Mutating a minibinder against the methyltransferase RsmD

The target is the 16S rRNA (guanine(966)-N(2))-methyltransferase RsmD from Flavobacteriales: MRIISGIKRGQKIIYPKNSNIRPTTDFAKEALFNILNNNYQFSKINVLDLFAGTGNISFEFASRGCKNITCIDINNSIINSLKKSKVKFDFNIKVIQSDALKFLEVCKEDFEIIFCDPPFTFRYYDSIIDKINERNLLKKNGTLIIEHDNNNRFENCYLNKRYGNVNFSFFANE

The starting binder has 68 residues: MKELRRRIIIRKVARAQKRYQKKLKKLYKELKKADDYKKKKEIGQKIMKTRRKMLKTLREAAEELAKL

Predicted complex (target, then binder):
């Protein structure tokens, strides 16, 4: 997988060899960022990546000029890989090892974009949505984006975009 | 006495939930008809606000019933 655009365009993203990571396709990522680029000025927004994984989404934001990105993952070897990639690319990204719901409980910052791509075994999507709303973690113009497979459907999203087996569901703030 | 108060709380919640559900059905229809991202997002904001009010009303009723 590669950074598609921006100051690190074309660079490969390195991640742990034995990780069971299923990356977003370059096509799906490009389509997502076309939507976001039309609606946000990346240099002026705060971004939260709740299940950062390889950093695929976070590094794309950083390459495209986003200056305030927070990456969350519970897995220690993923966190170490993110920190190495952060240094390699010279990105100013906050990398925090935490459970996603625990982080949302204590977070004191709000965001224009919160991205959520949990592992397939994750079942607490409603808890994430509810916690973000309860704690007002989305700014007025903000959007929660959940990446999911075709087996999940969300009544309360305002937009769903499907690219093969990948879906992005968009949730407004109140 | 407690049974009457319980019935009053349940009826008020049921009426409120019906009003919120009717509003949600209208908003979902508007969402299907919306032709651009800005309109979809504005409708999405109304959907999220309505669902939060629905949940808050249920939580408040549950707390009231627990005090009986």
């Amino acid at each position: 997988m590669r950074i598609i655009s921006g100051i690190k365009r074309g660079q490969k993203i390195i991640y742990p060899k034995n990780s069971n990571i299923r990356p977003t396709t370059d096509f799906a990522k490009e389509a997502l960022f076309n939507i976001l680029n039309n609606n946000y000025q990346f240099s002026k927004i705060n971004v939260l990546d709740l299940f950062a994984g390889t950093g695929n989404i976070s590094f794309e934001f950083a390459s495209r000029g986003c200056k305030n990105i927070t990456c969350i993952d519970i897995n220690n070897s993923i966190i170490n890989s993110l920190k190495k990639s952060k240094v390699k690319f010279d990105f100013n990204i906050k990398v925090i090892q935490s459970d996603a719901l625990k982080f949302l409980e204590v977070c004191k910052e709000d965001f224009e974009i919160i991205f959520c791509d949990p592992p397939f075994t994750f079942r607490y999507y409603d808890s994430i949505i509810d916690k973000i709303n309860e704690r007002n973690l989305l700014k007025k113009n903000g959007t929660l984006i959940i990446e999911h497979d075709n087996n999940n459907r969300f009544e309360n999203c305002y937009l769903n975009k499907r690219y093969g087996n990948v879906n992005f569901s968009f949730f407004a703030n109140e | 006495m407690k049974e009457l108060r319980r019935r009053i709380i349940i009826r008020k919640v049921a009426r409120a939930q019906k009003r919120y559900q009717k509003k949600l059905k209208k908003l979902y229809k508007e969402l299907k008809k919306a032709d651009d991202y800005k309109k979809k997002k504005e409708i999405g904001q109304k959907i999220m606000k309505t669902r939060r009010k629905m949940l808050k009303t249920l939580r408040e009723a549950a707390e009231e019933l627990a005090k009986l």

The site spans target helices around N39 and N133, strands carrying Y158, L159 and A172, and loops containing N141, N156 and E174. The starting binder meets it mainly through helix 2, from Y37 to R52, while L31 reaches over from helix 1. All structures and binding effects here are computed and would need testing by experiment. Each candidate is made from the best design so far, called the parent, and every mutation is in the binder.

1. Problem: On helix 2, K40 rests against target L159, while Q45 hydrogen-bonds to the backbone of target K140 and touches A172 and N173. Does predicted binding get worse or better with K40R and Q45K together? Solution: Better, most likely, and this candidate becomes the parent. R40 hydrogen-bonds to the backbone of target C157 and Y158, and K45 lies against target N173 and E174. Arginine's extra hydrogen-bond donors may help, but neither mutation can be credited alone.

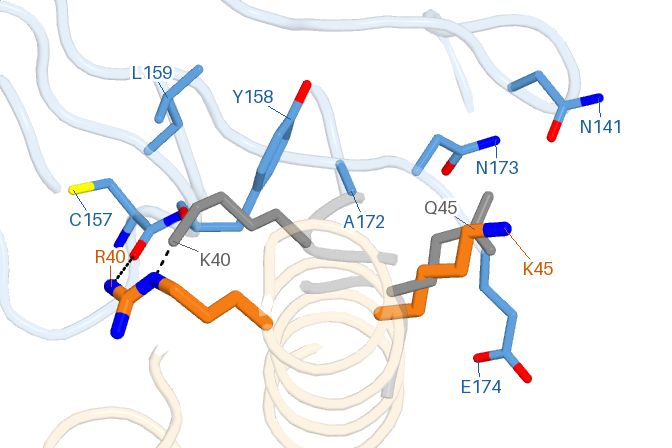
K40R and Q45K near target C157, Y158, N173 and E174, with old side chains gray, new ones orange and target residues blue. Here and below, any dashes link polar atoms that lie close in one sampled model; the description keeps to bonds found in a majority of the models.

2. Problem: G44, on helix 2, has no steady target contact. Is G44S expected to gain or lose affinity compared with the parent? Solution: It is predicted to lose a great deal, and no reliable bound arrangement emerges. Position 44 lies near target Y158 and F171, where there may be no room for even a small side chain.

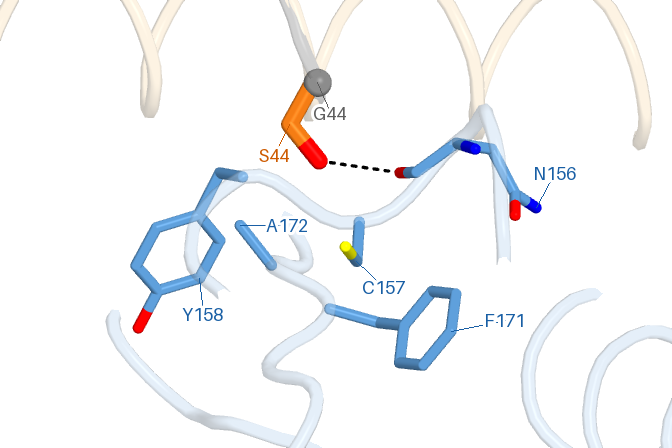
G44S near target N156, Y158, F171 and A172.

3. Problem: R40 bonds to the backbone of target C157 and Y158. Were the binder to carry R40W, how would it fare? Solution: Likely far worse than the parent, with no dependable placement in the prediction. Tryptophan's rigid ring probably cannot reproduce the hydrogen bonds made by arginine's flexible side chain.

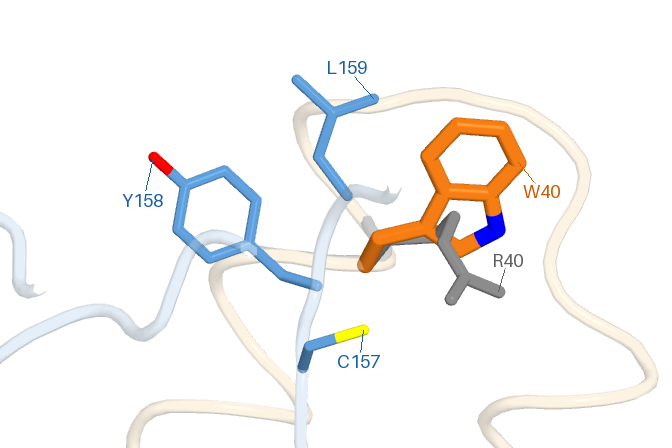
R40W laid onto the parent's pose, beside target C157, Y158 and L159.

4. Problem: In the parent, L31 touches target N156, and K49 on helix 2 forms a salt bridge with target E174. Is the candidate with L31F and K49R worse at binding? Solution: Yes, it is predicted to be far worse, and its position on the target is uncertain. K49R keeps its charge, so the bulkier ring at 31 is a plausible cause, though this pair cannot settle that.

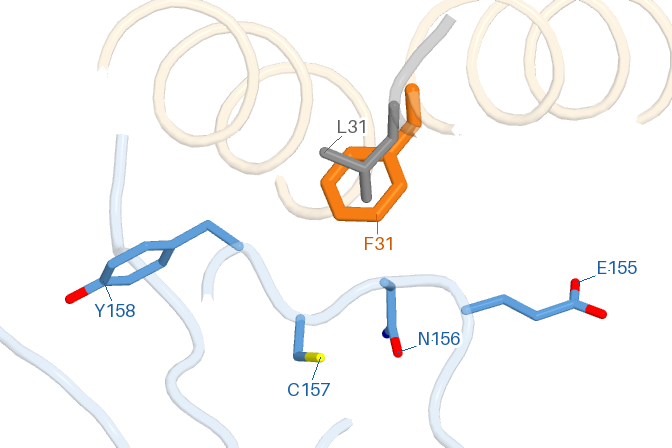
L31F near target E155, N156, C157 and Y158.

5. Problem: L65, near the end of helix 2, makes no lasting contact with the target. Does L65I compromise binding? Solution: No, it is predicted to match the parent, which stays in place. I65 makes no lasting contact either, so this exchange of similar hydrophobic residues probably leaves the interface alone.

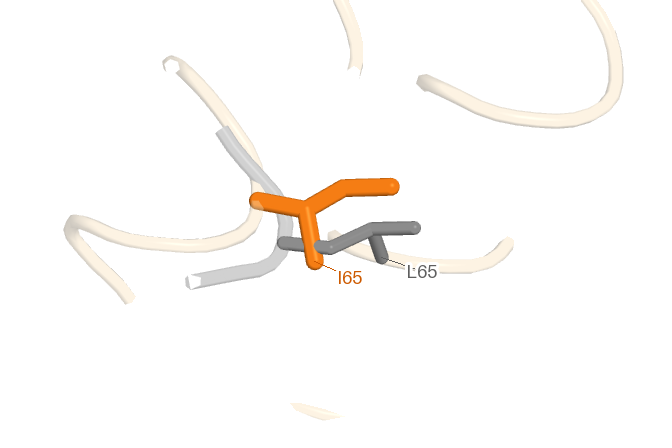
L65I, with no target residue close enough to be drawn.

6. Problem: R51, on helix 2, forms a salt bridge with target D130. Judge R51E: does predicted binding drop? Solution: Yes, it drops steeply, leaving no convincing complex. The charge reversal would put one carboxylate near another, likely turning attraction into repulsion.

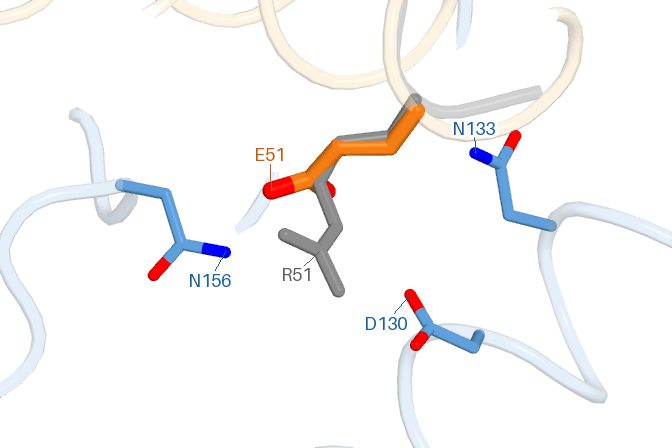
R51E laid onto the parent's pose, beside target D130, N133 and N156.

7. Problem: On helix 2, M48 nestles against target I129 and N133, and K49 pairs with target E174. Does predicted binding get worse or better with M48I and K49Y? Solution: Much worse, most likely, with no clear binding mode. Branched isoleucine may lack methionine's reach, and tyrosine cannot keep the salt bridge. Either or both could be responsible.

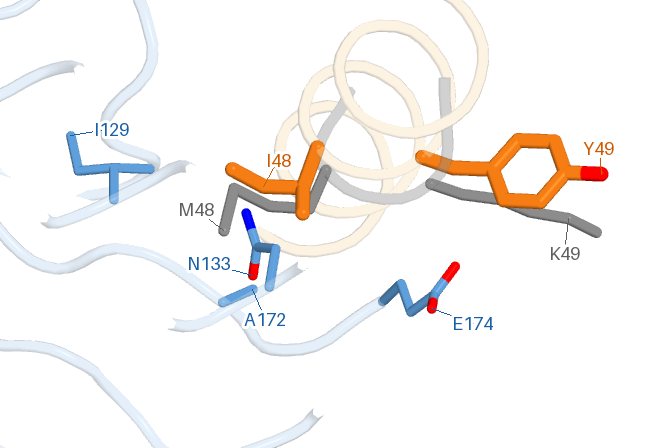
M48I and K49Y near target I129, N133, A172 and E174.

8. Problem: L31 lies against target N156. Does L31F alone gain or lose predicted affinity? Solution: It loses heavily, and the binder cannot be placed with confidence. L31F therefore suffices for a loss like that of candidate 4, without K49R. The aromatic ring probably crowds the target segment from E155 to Y158.

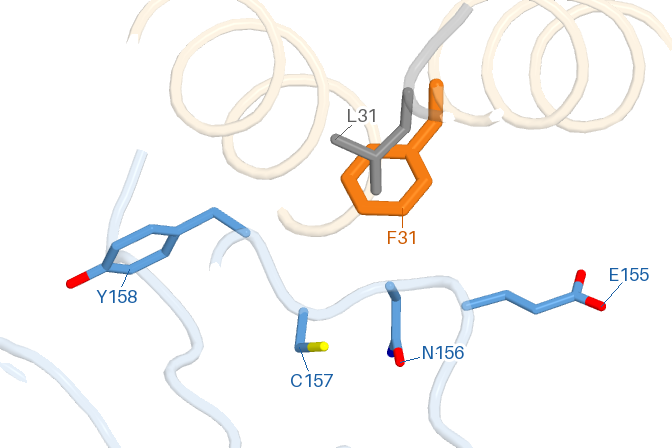
L31F beside target E155, N156, C157 and Y158.

9. Problem: K45 touches target N173 and E174, and L55, further along helix 2, touches target D130. Were the binder to carry K45Y and L55A, how would it fare? Solution: Worse than the parent, by prediction. Y45 keeps the same neighbours, and A55 now touches target E134. Binder K49 stops resting on target E174, and binder R52 loses a hydrogen bond to target N136. The cost may lie in tyrosine's bulk, alanine's smaller surface, or both.

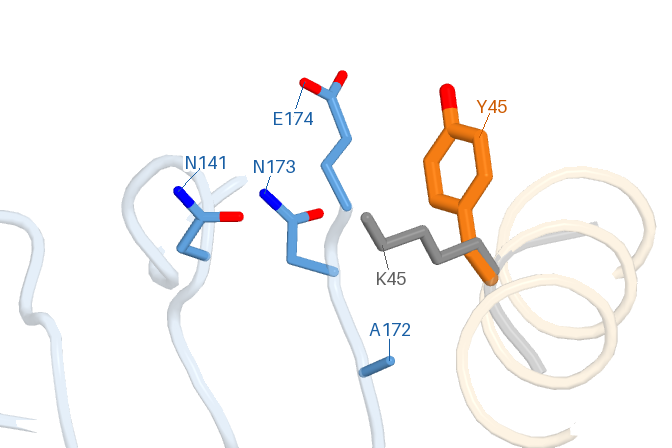
K45Y near target N141, A172, N173 and E174.

10. Problem: R51 pairs with target D130. Is R51H worse at binding than the parent? Solution: No, their predicted binding is comparable, and the parent is kept. H51 only grazes target N156, and the contacts of L31 with target N156 and M48 with target I129 disappear. The salt bridge thus looks dispensable, suggesting that R51E suffers mainly from its added negative charge.

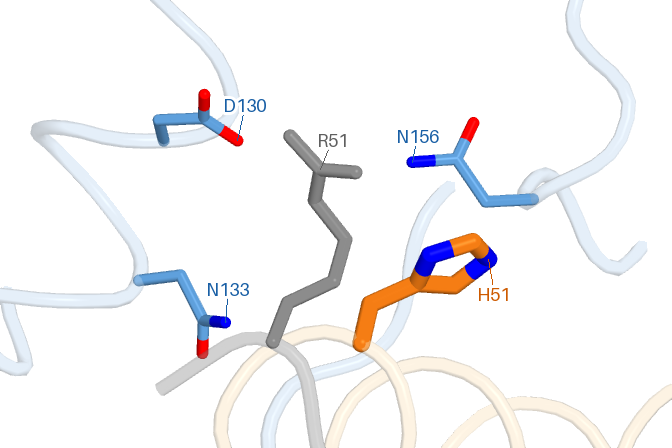
R51H near target D130, N133 and N156.

11. Problem: Y28, on helix 1, leans on target N156. Does Y28R compromise binding? Solution: No, it is a predicted improvement and becomes the parent. R28 forms a salt bridge with target E155 and hydrogen-bonds to that residue's backbone and to N156. Binder L31 shifts to target Y158, and binder Y37 regains its hydrogen bond to Y158 and its contact with target N39. A positive hydrogen-bond donor seems well suited to this acidic, polar loop.

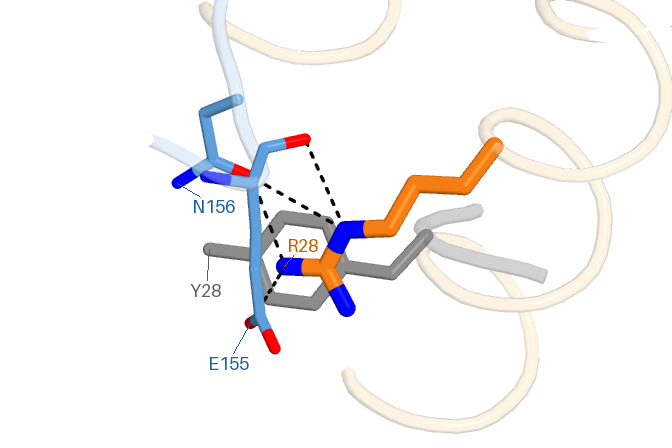
Y28R beside target E155 and N156.

12. Problem: R52, on helix 2, touches and hydrogen-bonds to target N133. Judge R52T: does predicted binding drop? Solution: No, it holds steady, and the parent is unchanged. T52 has no stable target contact, binder M48 trades target N133 for E174, and binder K45 loses a hydrogen bond to target N141. The contacts do not explain why these losses cost so little.

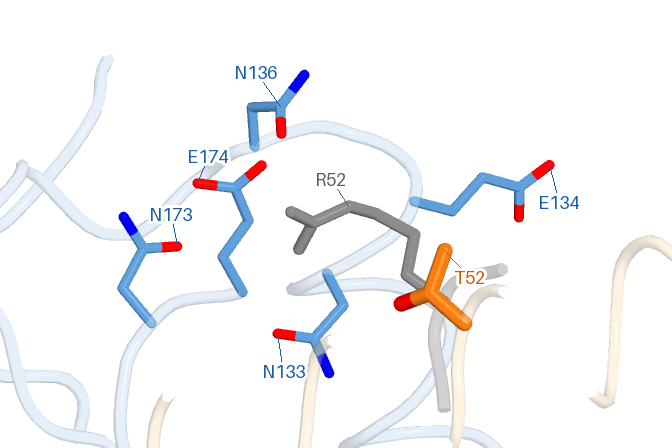
R52T near target N133, E134, N136 and E174.

13. Problem: R28 engages target E155 and N156, while L55 rests on target D130. Does predicted binding get worse or better with R28Y and L55E? Solution: Far worse, most likely, and no trustworthy complex emerges. R28Y undoes the latest gain, but the previous parent is modelled on the target with Y28. This candidate differs from that design only by L55E, which suggests that glutamate repels target D130.

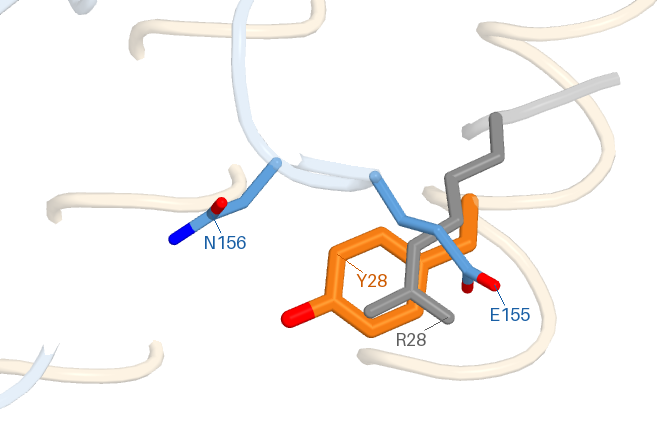
R28Y beside target E155 and N156.

14. Problem: L55 sits against target D130. Is L55D expected to gain or lose affinity? Solution: It loses predicted affinity. D55 puts a negative charge close to target D130. Binder K41 and R52 also lose their packing against target N141 and N133 respectively, though R51 gains contact with target N156. Repulsion is the likely cause, consistent with L55E.

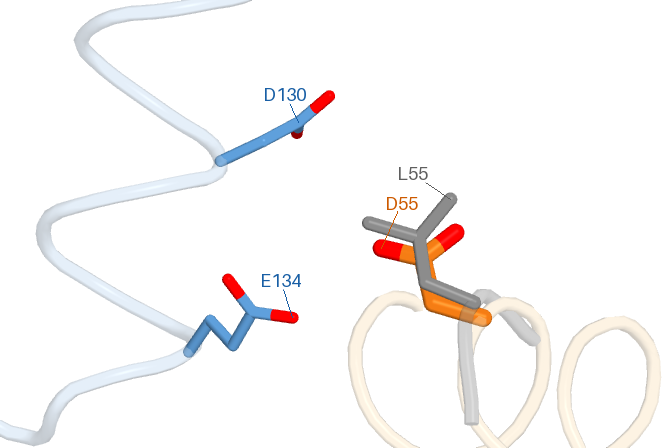
L55D near target D130 and E134.

15. Problem: R28 pairs with target E155, and K41 on helix 2 hydrogen-bonds to target Y40 and the N141 backbone. Were the binder to carry R28E and K41R, how would it fare? Solution: It is predicted to do worse than the parent. E28 faces the like charge of target E155. R41 loses the Y40 bond but adds bonds to target T143, Y158 and the G142 backbone. The charge reversal probably outweighs any benefit, although the effect of K41R alone is unknown.

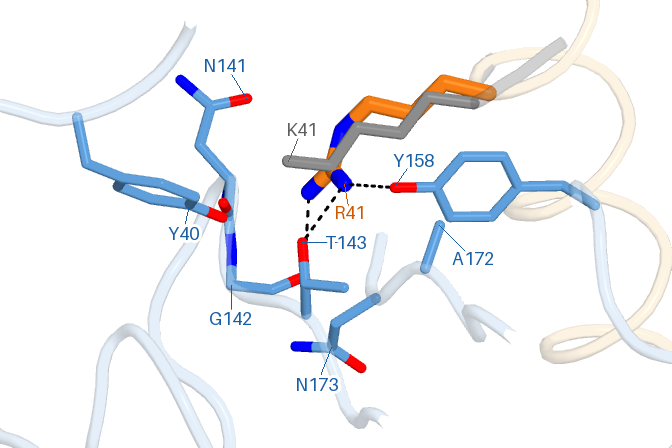
K41R among target Y40, N141, G142, T143 and Y158.

16. Problem: In the current parent, K45 hydrogen-bonds to target N141 and touches A172. Is K45A worse at binding? Solution: No, it is predicted to be better, and it becomes the parent. A45 touches target E174, binder K41 gains a hydrogen bond to target T143, and binder M48 reaches target F171. Small, helix-favoring alanine may let its neighbours settle more closely against the target.

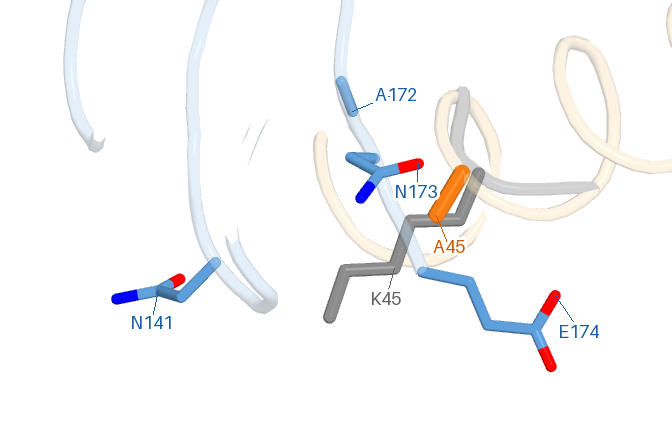
K45A near target N141, A172, N173 and E174.

17. Problem: L31 now rests against target Y158. Does L31W compromise predicted binding? Solution: Yes, severely, and the binder finds no well-defined position. As with phenylalanine, a large ring seems to overfill a space that accommodates leucine.

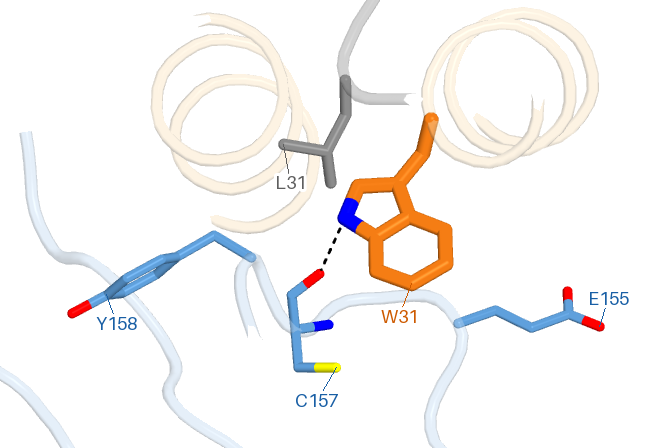
L31W near target E155, C157 and Y158.

The best design is candidate 16, which carries Y28R, K40R and Q45A relative to the start and is predicted to bind far better: MKELRRRIIIRKVARAQKRYQKKLKKLRKELKKADDYKKRKEIGAKIMKTRRKMLKTLREAAEELAKL

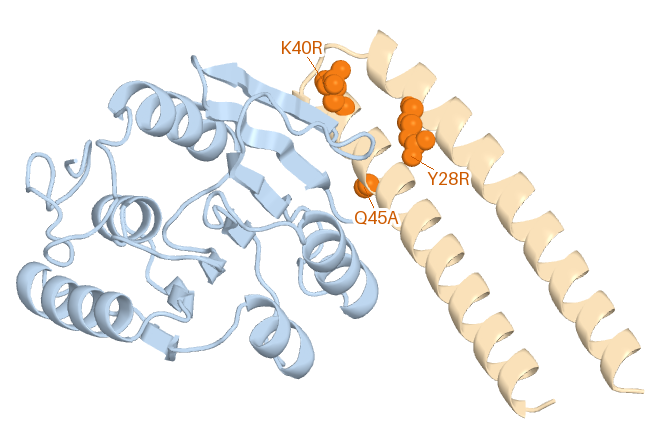
The final complex, with the target pale blue, the binder pale orange and side chains that differ from the start as orange spheres.

The predictions favor an interface built around target E155 to L159. Binder R28 supplies a positive charge and hydrogen bonds to the loop, R40 bonds to the strand backbone, and L31, Y37 and K41 gather around target Y158. They also favor small residues in the middle of helix 2, glycine at 44 and alanine at 45, with flexible M48 reaching target N133 and F171. Histidine at 51, threonine at 52 and isoleucine at 65 are tolerated without gain. They disfavor aromatic rings at 31, tryptophan at 40, and acidic side chains facing acidic target residues: at 51 and 55 near D130, and probably at 28 near E155.